# Mutating a nanobody against a Mytilus C-type lectin domain

The target is a C-type lectin domain-containing protein from Mytilus.

Target sequence: MHRQLYVPPSCADCYSYATSTYRIIEDTVDWKTARNSCYNFGGKLVELETKEENEFIKDTLTYRNADATYYLGGYMFNANDGIRWITTPSQAMTFTDWAAGEPNNPITELCLGSYGPFKYQWIDLPCNWLKSYICEFQE

Starting nanobody, numbered sequentially rather than by an antibody scheme: QVQLVESGGGLVQAGGSLRLSCAASGFTDNNYYGAWYRQAPGKEREWVAAIGPSGSSTKYADSVKGRFTISRDNAKNTVYLQMNSLKPEDTAVYYCYVDAEYTYWGQGTQVTVSA

All structures and changes in binding described here are computed predictions, not measurements.

1. E101R, in the nanobody's CDR3, is predicted to improve binding. The glutamate lies against target W129 and forms a backbone-to-backbone hydrogen bond with L130. Arginine preserves both interactions and adds a hydrogen bond to the target backbone at N128. Its long side chain ends in hydrogen-bond donors, which can engage a backbone carbonyl as a carboxylate cannot, and this probably accounts for the gain. The mutant becomes the running best.

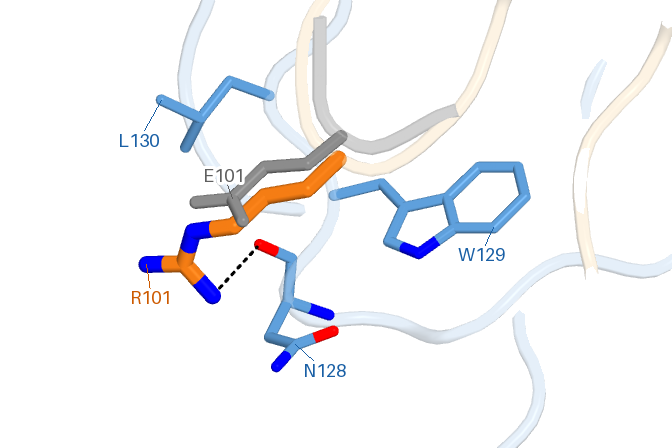
E101R beside target N128, W129 and L130, with the old side chain in gray, the new one in orange and the target's residues in blue. These views use one predicted model apiece and draw its polar contacts as dashes; the description keeps to bonds found in a majority of the models.

2. Y97A, also in CDR3, is predicted to destabilize the complex severely. In the running best, the tyrosine hydrogen-bonds to the backbone of target D67. The mutant cannot be placed on the target with confidence, so its contacts are unknown. Alanine has neither the hydroxyl nor the ring that holds it out toward the target, and either loss could matter. Y97 stays.

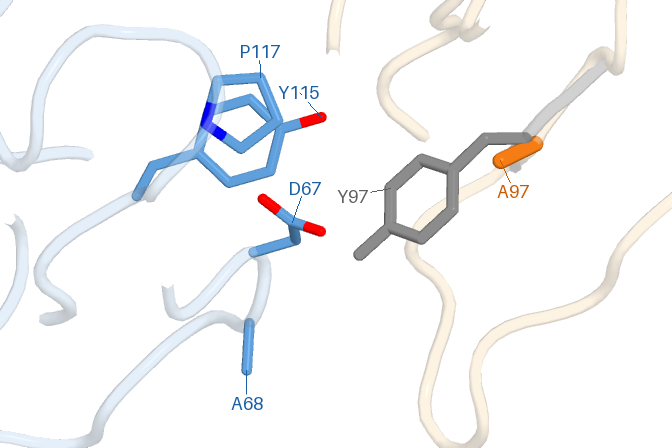
Y97A, overlaid on the earlier design's pose, with target D67, A68, Y115 and P117.

3. Y102R leaves predicted binding essentially unchanged. The tyrosine at this CDR3 position rests against target L130, and arginine does the same. The methylene groups of arginine can offer a leucine some nonpolar surface, so an aromatic ring appears not to be required. With no clear advantage, the mutation is not carried forward.

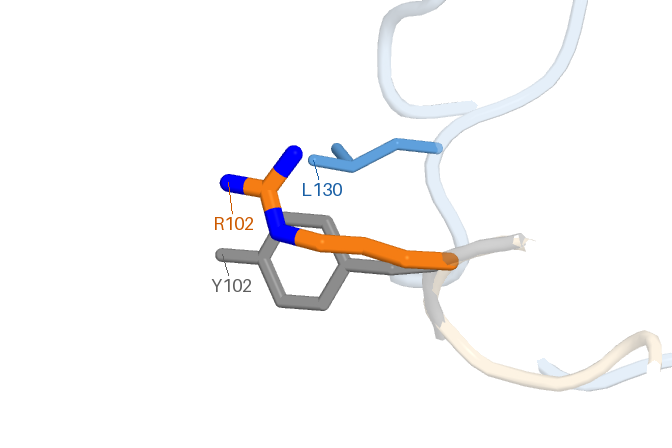
Y102R next to target L130.

4. D99G, in CDR3, gives a large predicted loss. The aspartate hydrogen-bonds to target T69, lies against Y115 and forms a salt bridge with K131, whereas the mutant has no reliably modelled binding position. Glycine removes the entire side chain and loosens the backbone. The loss could therefore reflect empty space, missing polar bonds or a more mobile loop, and this mutant cannot separate them. The running best stands.

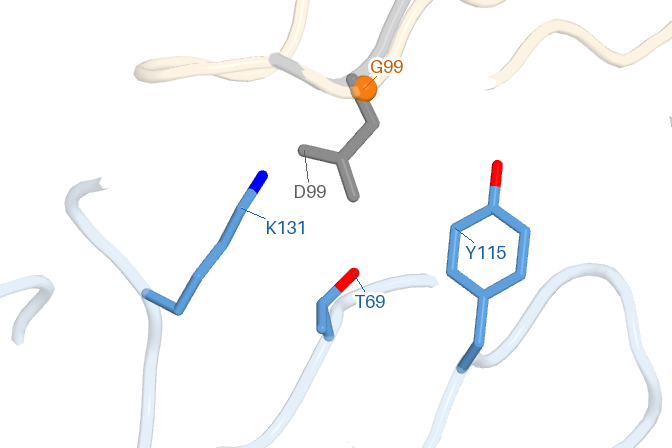
D99G among target T69, Y115 and K131.

5. Y33M, in CDR1, is predicted to impair binding greatly. The tyrosine hydrogen-bonds to target E102 and nestles among that residue, Y115, F118, I123 and W129. How the mutant would sit on the target is uncertain. Methionine is hydrophobic, but it has no flat ring to set against the aromatic neighbors and no hydroxyl for the glutamate. Nonpolar character alone seems insufficient here, and Y33 is retained.

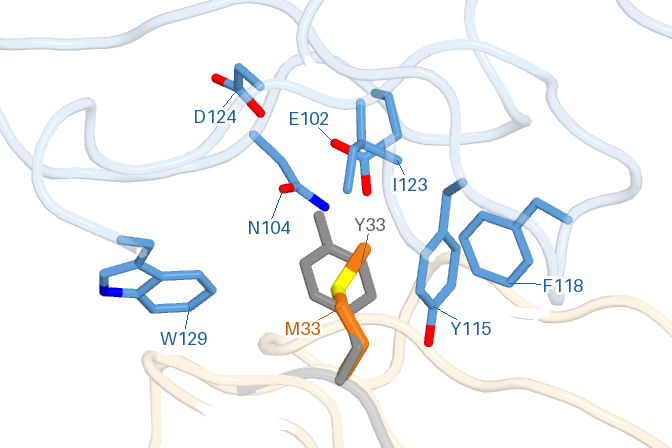
Y33M with target E102, N104, Y115, F118, I123, D124 and W129.

6. R101V is predicted to destabilize the complex strongly. In the running best, this CDR3 arginine reaches the backbone of target N128 and lies along W129, while its own main chain pairs with that of L130. No dependable arrangement emerges for the mutant. Losing the N128 bond is unlikely to be the whole explanation, since the original glutamate also lacks it. Short, β-branched valine may cover W129 poorly or disturb the main-chain pairing. Arginine remains.

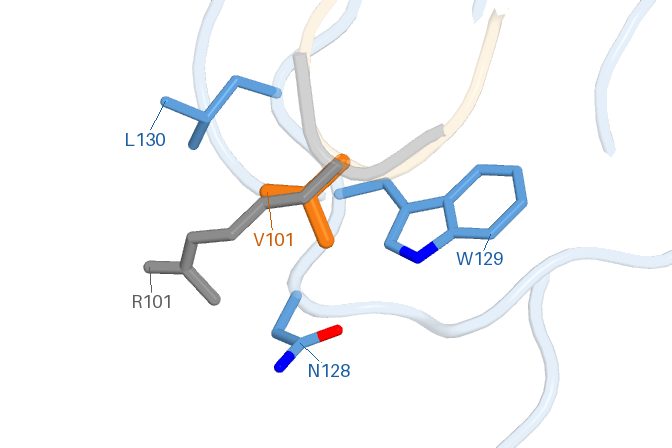
R101V, superimposed on the earlier design's pose, with target N128, W129 and L130.

7. Y102A brings a predicted loss. The CDR3 tyrosine's contact with target L130 disappears, and alanine only grazes target K131. Taken with mutant 3, this suggests that the position needs enough side chain to reach the leucine: tyrosine and arginine both have it, but a methyl group falls short. The mutation is discarded.

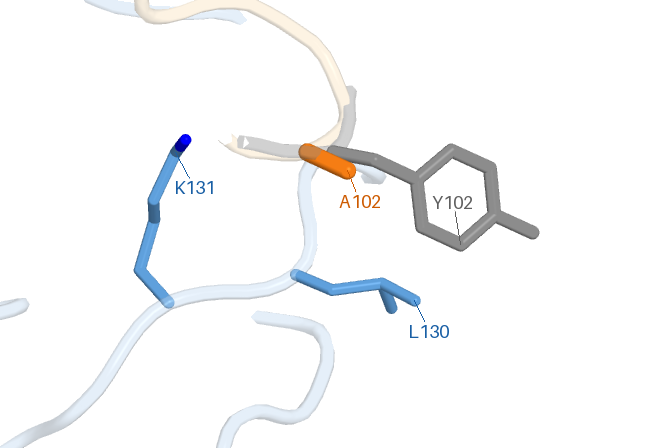
Y102A near target L130 and K131.

8. Y33L is predicted to impair binding. It removes the CDR1 tyrosine that bonds to target E102 and fits among Y115, F118, I123 and W129, and the resulting complex is too uncertain to yield contacts. The penalty is smaller than with methionine, for reasons the structures do not reveal. Leucine likewise lacks both ring and hydroxyl, which supports the inference that the site wants more than a greasy side chain. The running best keeps Y33.

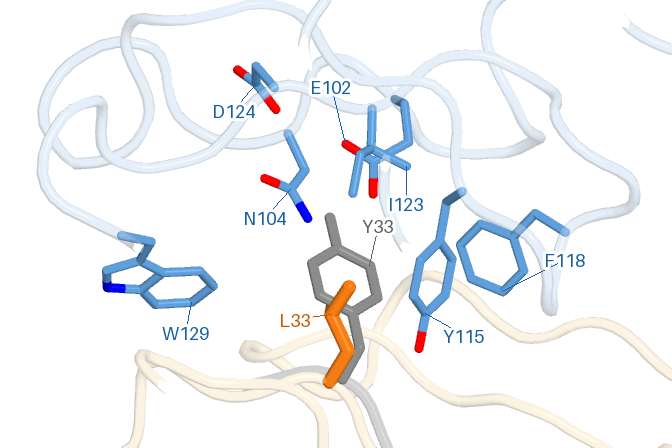
Y33L in relation to target E102, N104, Y115, F118, I123, D124 and W129.

9. With A50F, in CDR2, the predicted loss is large. The alanine sits directly against target P117 and F118, and the mutant finds no convincing placement. A phenyl ring might seem a natural partner for a proline and a phenylalanine, but where a methyl group already touches both, there is probably little room to spare. Crowding is the likely cause, and A50 stays.

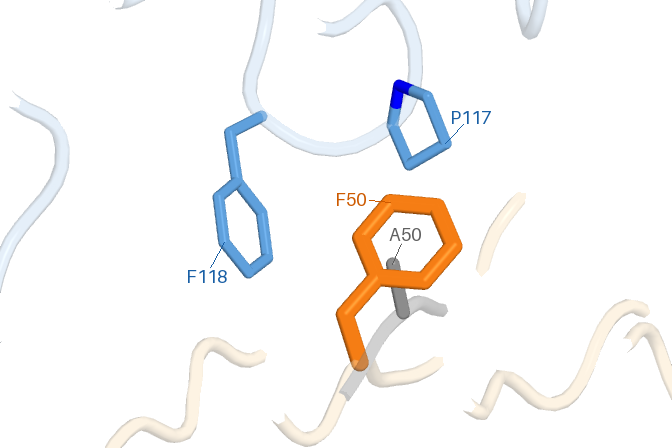
A50F facing target P117 and F118.

10. D99M is predicted to stabilize the complex substantially. This CDR3 position gives up its hydrogen bond to target T69 and its salt bridge with K131. Methionine instead makes nonpolar contact with both, stays against Y115 and also reaches W129. Nearby, nanobody Y97 gains contact with target Y115 and P117. Burying a carboxylate costs it much of its hydration, so a flexible hydrophobic chain may suit these aromatic surroundings better, even at the price of a salt bridge. In this light, the glycine of mutant 4 probably suffers from leaving the space unfilled. The new running best carries D99M + E101R.

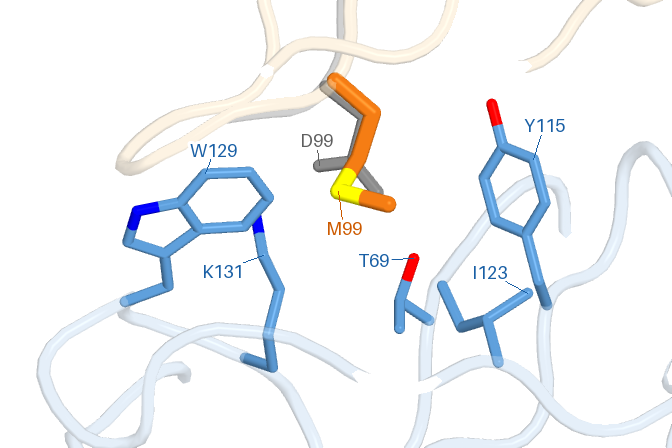
D99M among target T69, Y115, I123, W129 and K131.

11. K59L, in CDR2, yields a predicted gain. The lysine lies against target F118 and K119 and hydrogen-bonds to Q121. Leucine keeps the contacts with F118 and K119 but loses the bond, and it may benefit from presenting nonpolar surface without placing a positive charge beside the target's lysine. The interface also shifts elsewhere. Nanobody Y37 gains a hydrogen bond to the backbone of target A66, nanobody Y97 and W105 settle against target D67, and nanobody E44 loses its hydrogen bond to target N65. The benefit may thus be only partly local. K59L joins the running best.

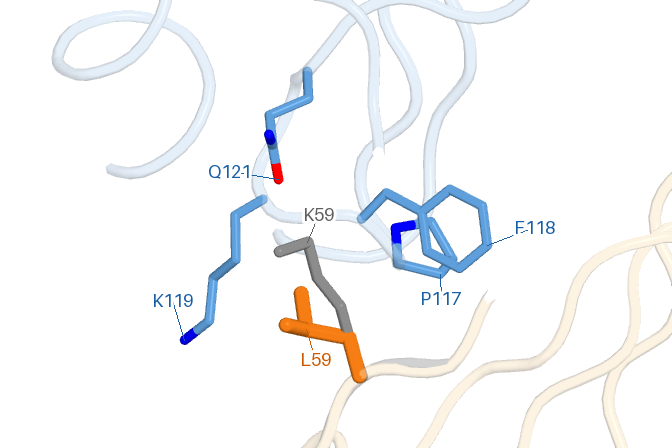
K59L beside target P117, F118, K119 and Q121.

12. For Y33D, the prediction is a severe impairment of binding. At this stage the CDR1 tyrosine bonds to the backbone of target D124 as well as to E102, and it remains enclosed by Y115, F118, I123 and W129. The mutant's position on the target is unresolved. Aspartate would leave much of the ring's space empty and bring a negative charge near the target glutamate, both plausible reasons for the loss. The mutation is dropped.

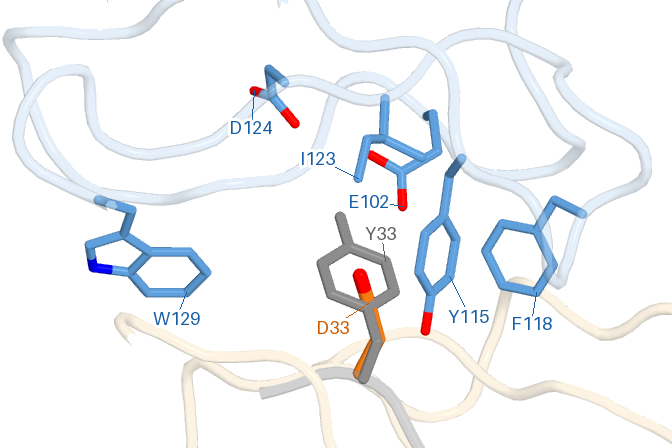
Y33D with target E102, Y115, F118, I123, D124 and W129.

13. M99F is predicted to destabilize the complex sharply. In the running best, the CDR3 methionine fits against target Y115, W129 and K131, but the phenylalanine mutant gives no trustworthy model of the complex. Both residues are hydrophobic, so shape is the likelier difference: methionine can bend into a narrow space that a broad, rigid ring may be unable to enter. M99 is kept.

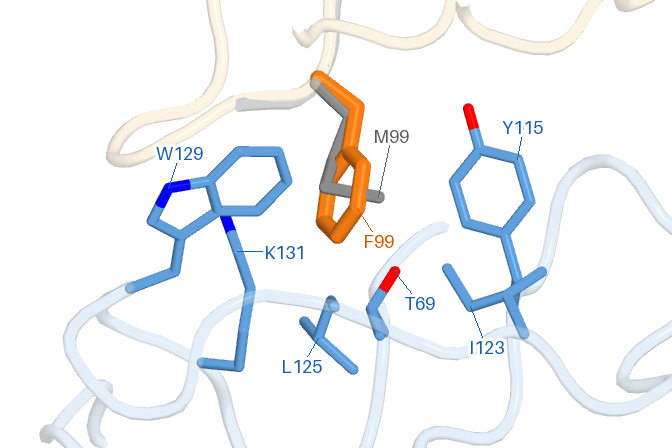
M99F among target T69, Y115, I123, L125, W129 and K131.

14. S57T, in CDR2, makes no appreciable difference to predicted binding. Serine and threonine both hydrogen-bond to the backbone of target A100 and touch F118. Threonine adds some packing against target A100, while nanobody Y33 loses its bond to the backbone of target D124. These small changes may offset each other, with the shared hydroxyl preserving the residue's main role. The running best retains serine.

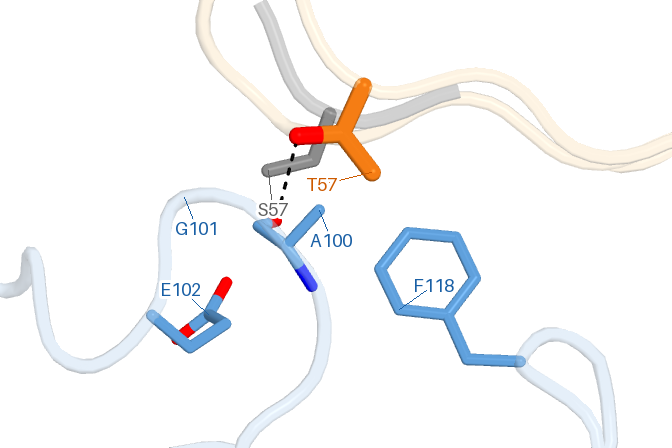
S57T next to target A100, G101, E102 and F118.

15. Y33R results in a predicted loss. The CDR1 arginine forms a salt bridge with target E102, keeps the bond to the D124 backbone and still touches Y115 and I123, but it lacks the tyrosine's contacts with F118 and W129. Elsewhere, nanobody Y37 loses its bond to the backbone of target A66 and nanobody Y97 its packing against target D67, while nanobody E44 regains its bond to target N65. A complementary charge apparently cannot make up for the ring's fit among the aromatic residues. Y33 stays.

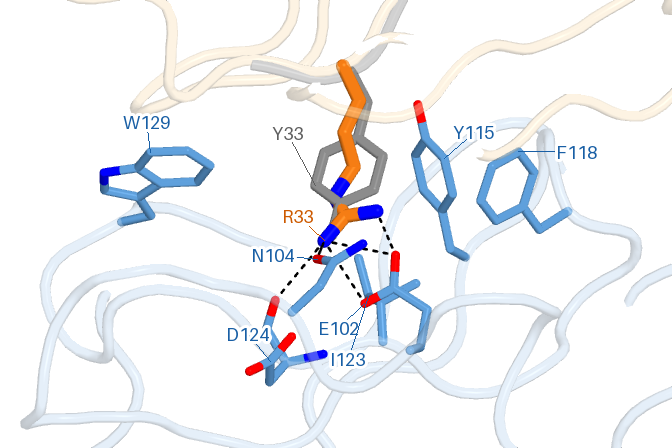
Y33R with target E102, N104, Y115, F118, I123, D124 and W129.

16. A100V, in the nanobody's CDR3, is predicted to impair binding severely. Both alanine and valine touch target W129 and hydrogen-bond through their backbone to target K131, so the contacts do not explain the result. Branching may strain the loop or crowd its neighbors, but that is conjecture. The nanobody keeps its alanine.

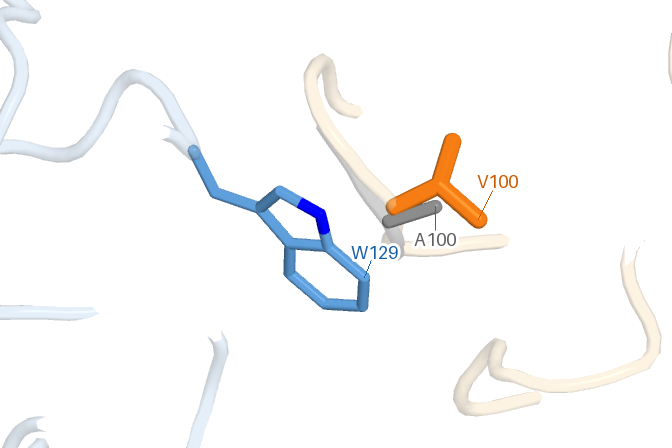
Nanobody mutation A100V beside target W129.

The best design overall is K59L + D99M + E101R. It is predicted to bind much better than the starting nanobody, and its interface is modelled with confidence.

Final sequence: QVQLVESGGGLVQAGGSLRLSCAASGFTDNNYYGAWYRQAPGKEREWVAAIGPSGSSTLYADSVKGRFTISRDNAKNTVYLQMNSLKPEDTAVYYCYVMARYTYWGQGTQVTVSA

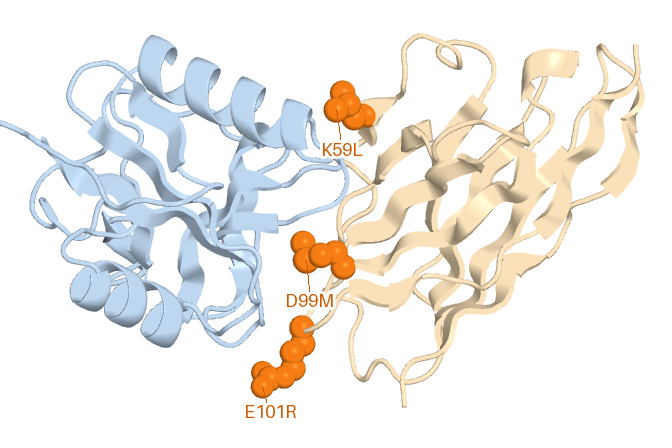
The final complex, with the target in pale blue, the nanobody in pale orange and the side chains that differ from the start as orange spheres.

For this target, the predictions favor a close fit to the aromatic surface of Y115, F118 and W129, supported by hydrogen bonds to the target backbone. On the nanobody, Y33 supplies both a ring for that surface and a hydroxyl for target E102, and none of the replacements tried matches it. Y97 ties the binder to target D67, Y115 and P117. Position 99 does best with a flexible hydrophobic chain, position 59 with leucine rather than lysine, and position 101 with an arginine that can reach the backbone of target N128.

The modelled interface is more tolerant at nanobody position 57, where either small hydroxyl side chain serves, and at 102, where tyrosine or arginine reaches target L130. Framework residues Y37, R45, W47 and W105 also meet the target, around D67 and P117, although their importance is untested. The predictions argue against enlarging the nanobody's alanines at 50 and 100, shortening 97, 99 or 102 to alanine or glycine, and placing a rigid ring at 99, a valine at 101 or an acid at 33.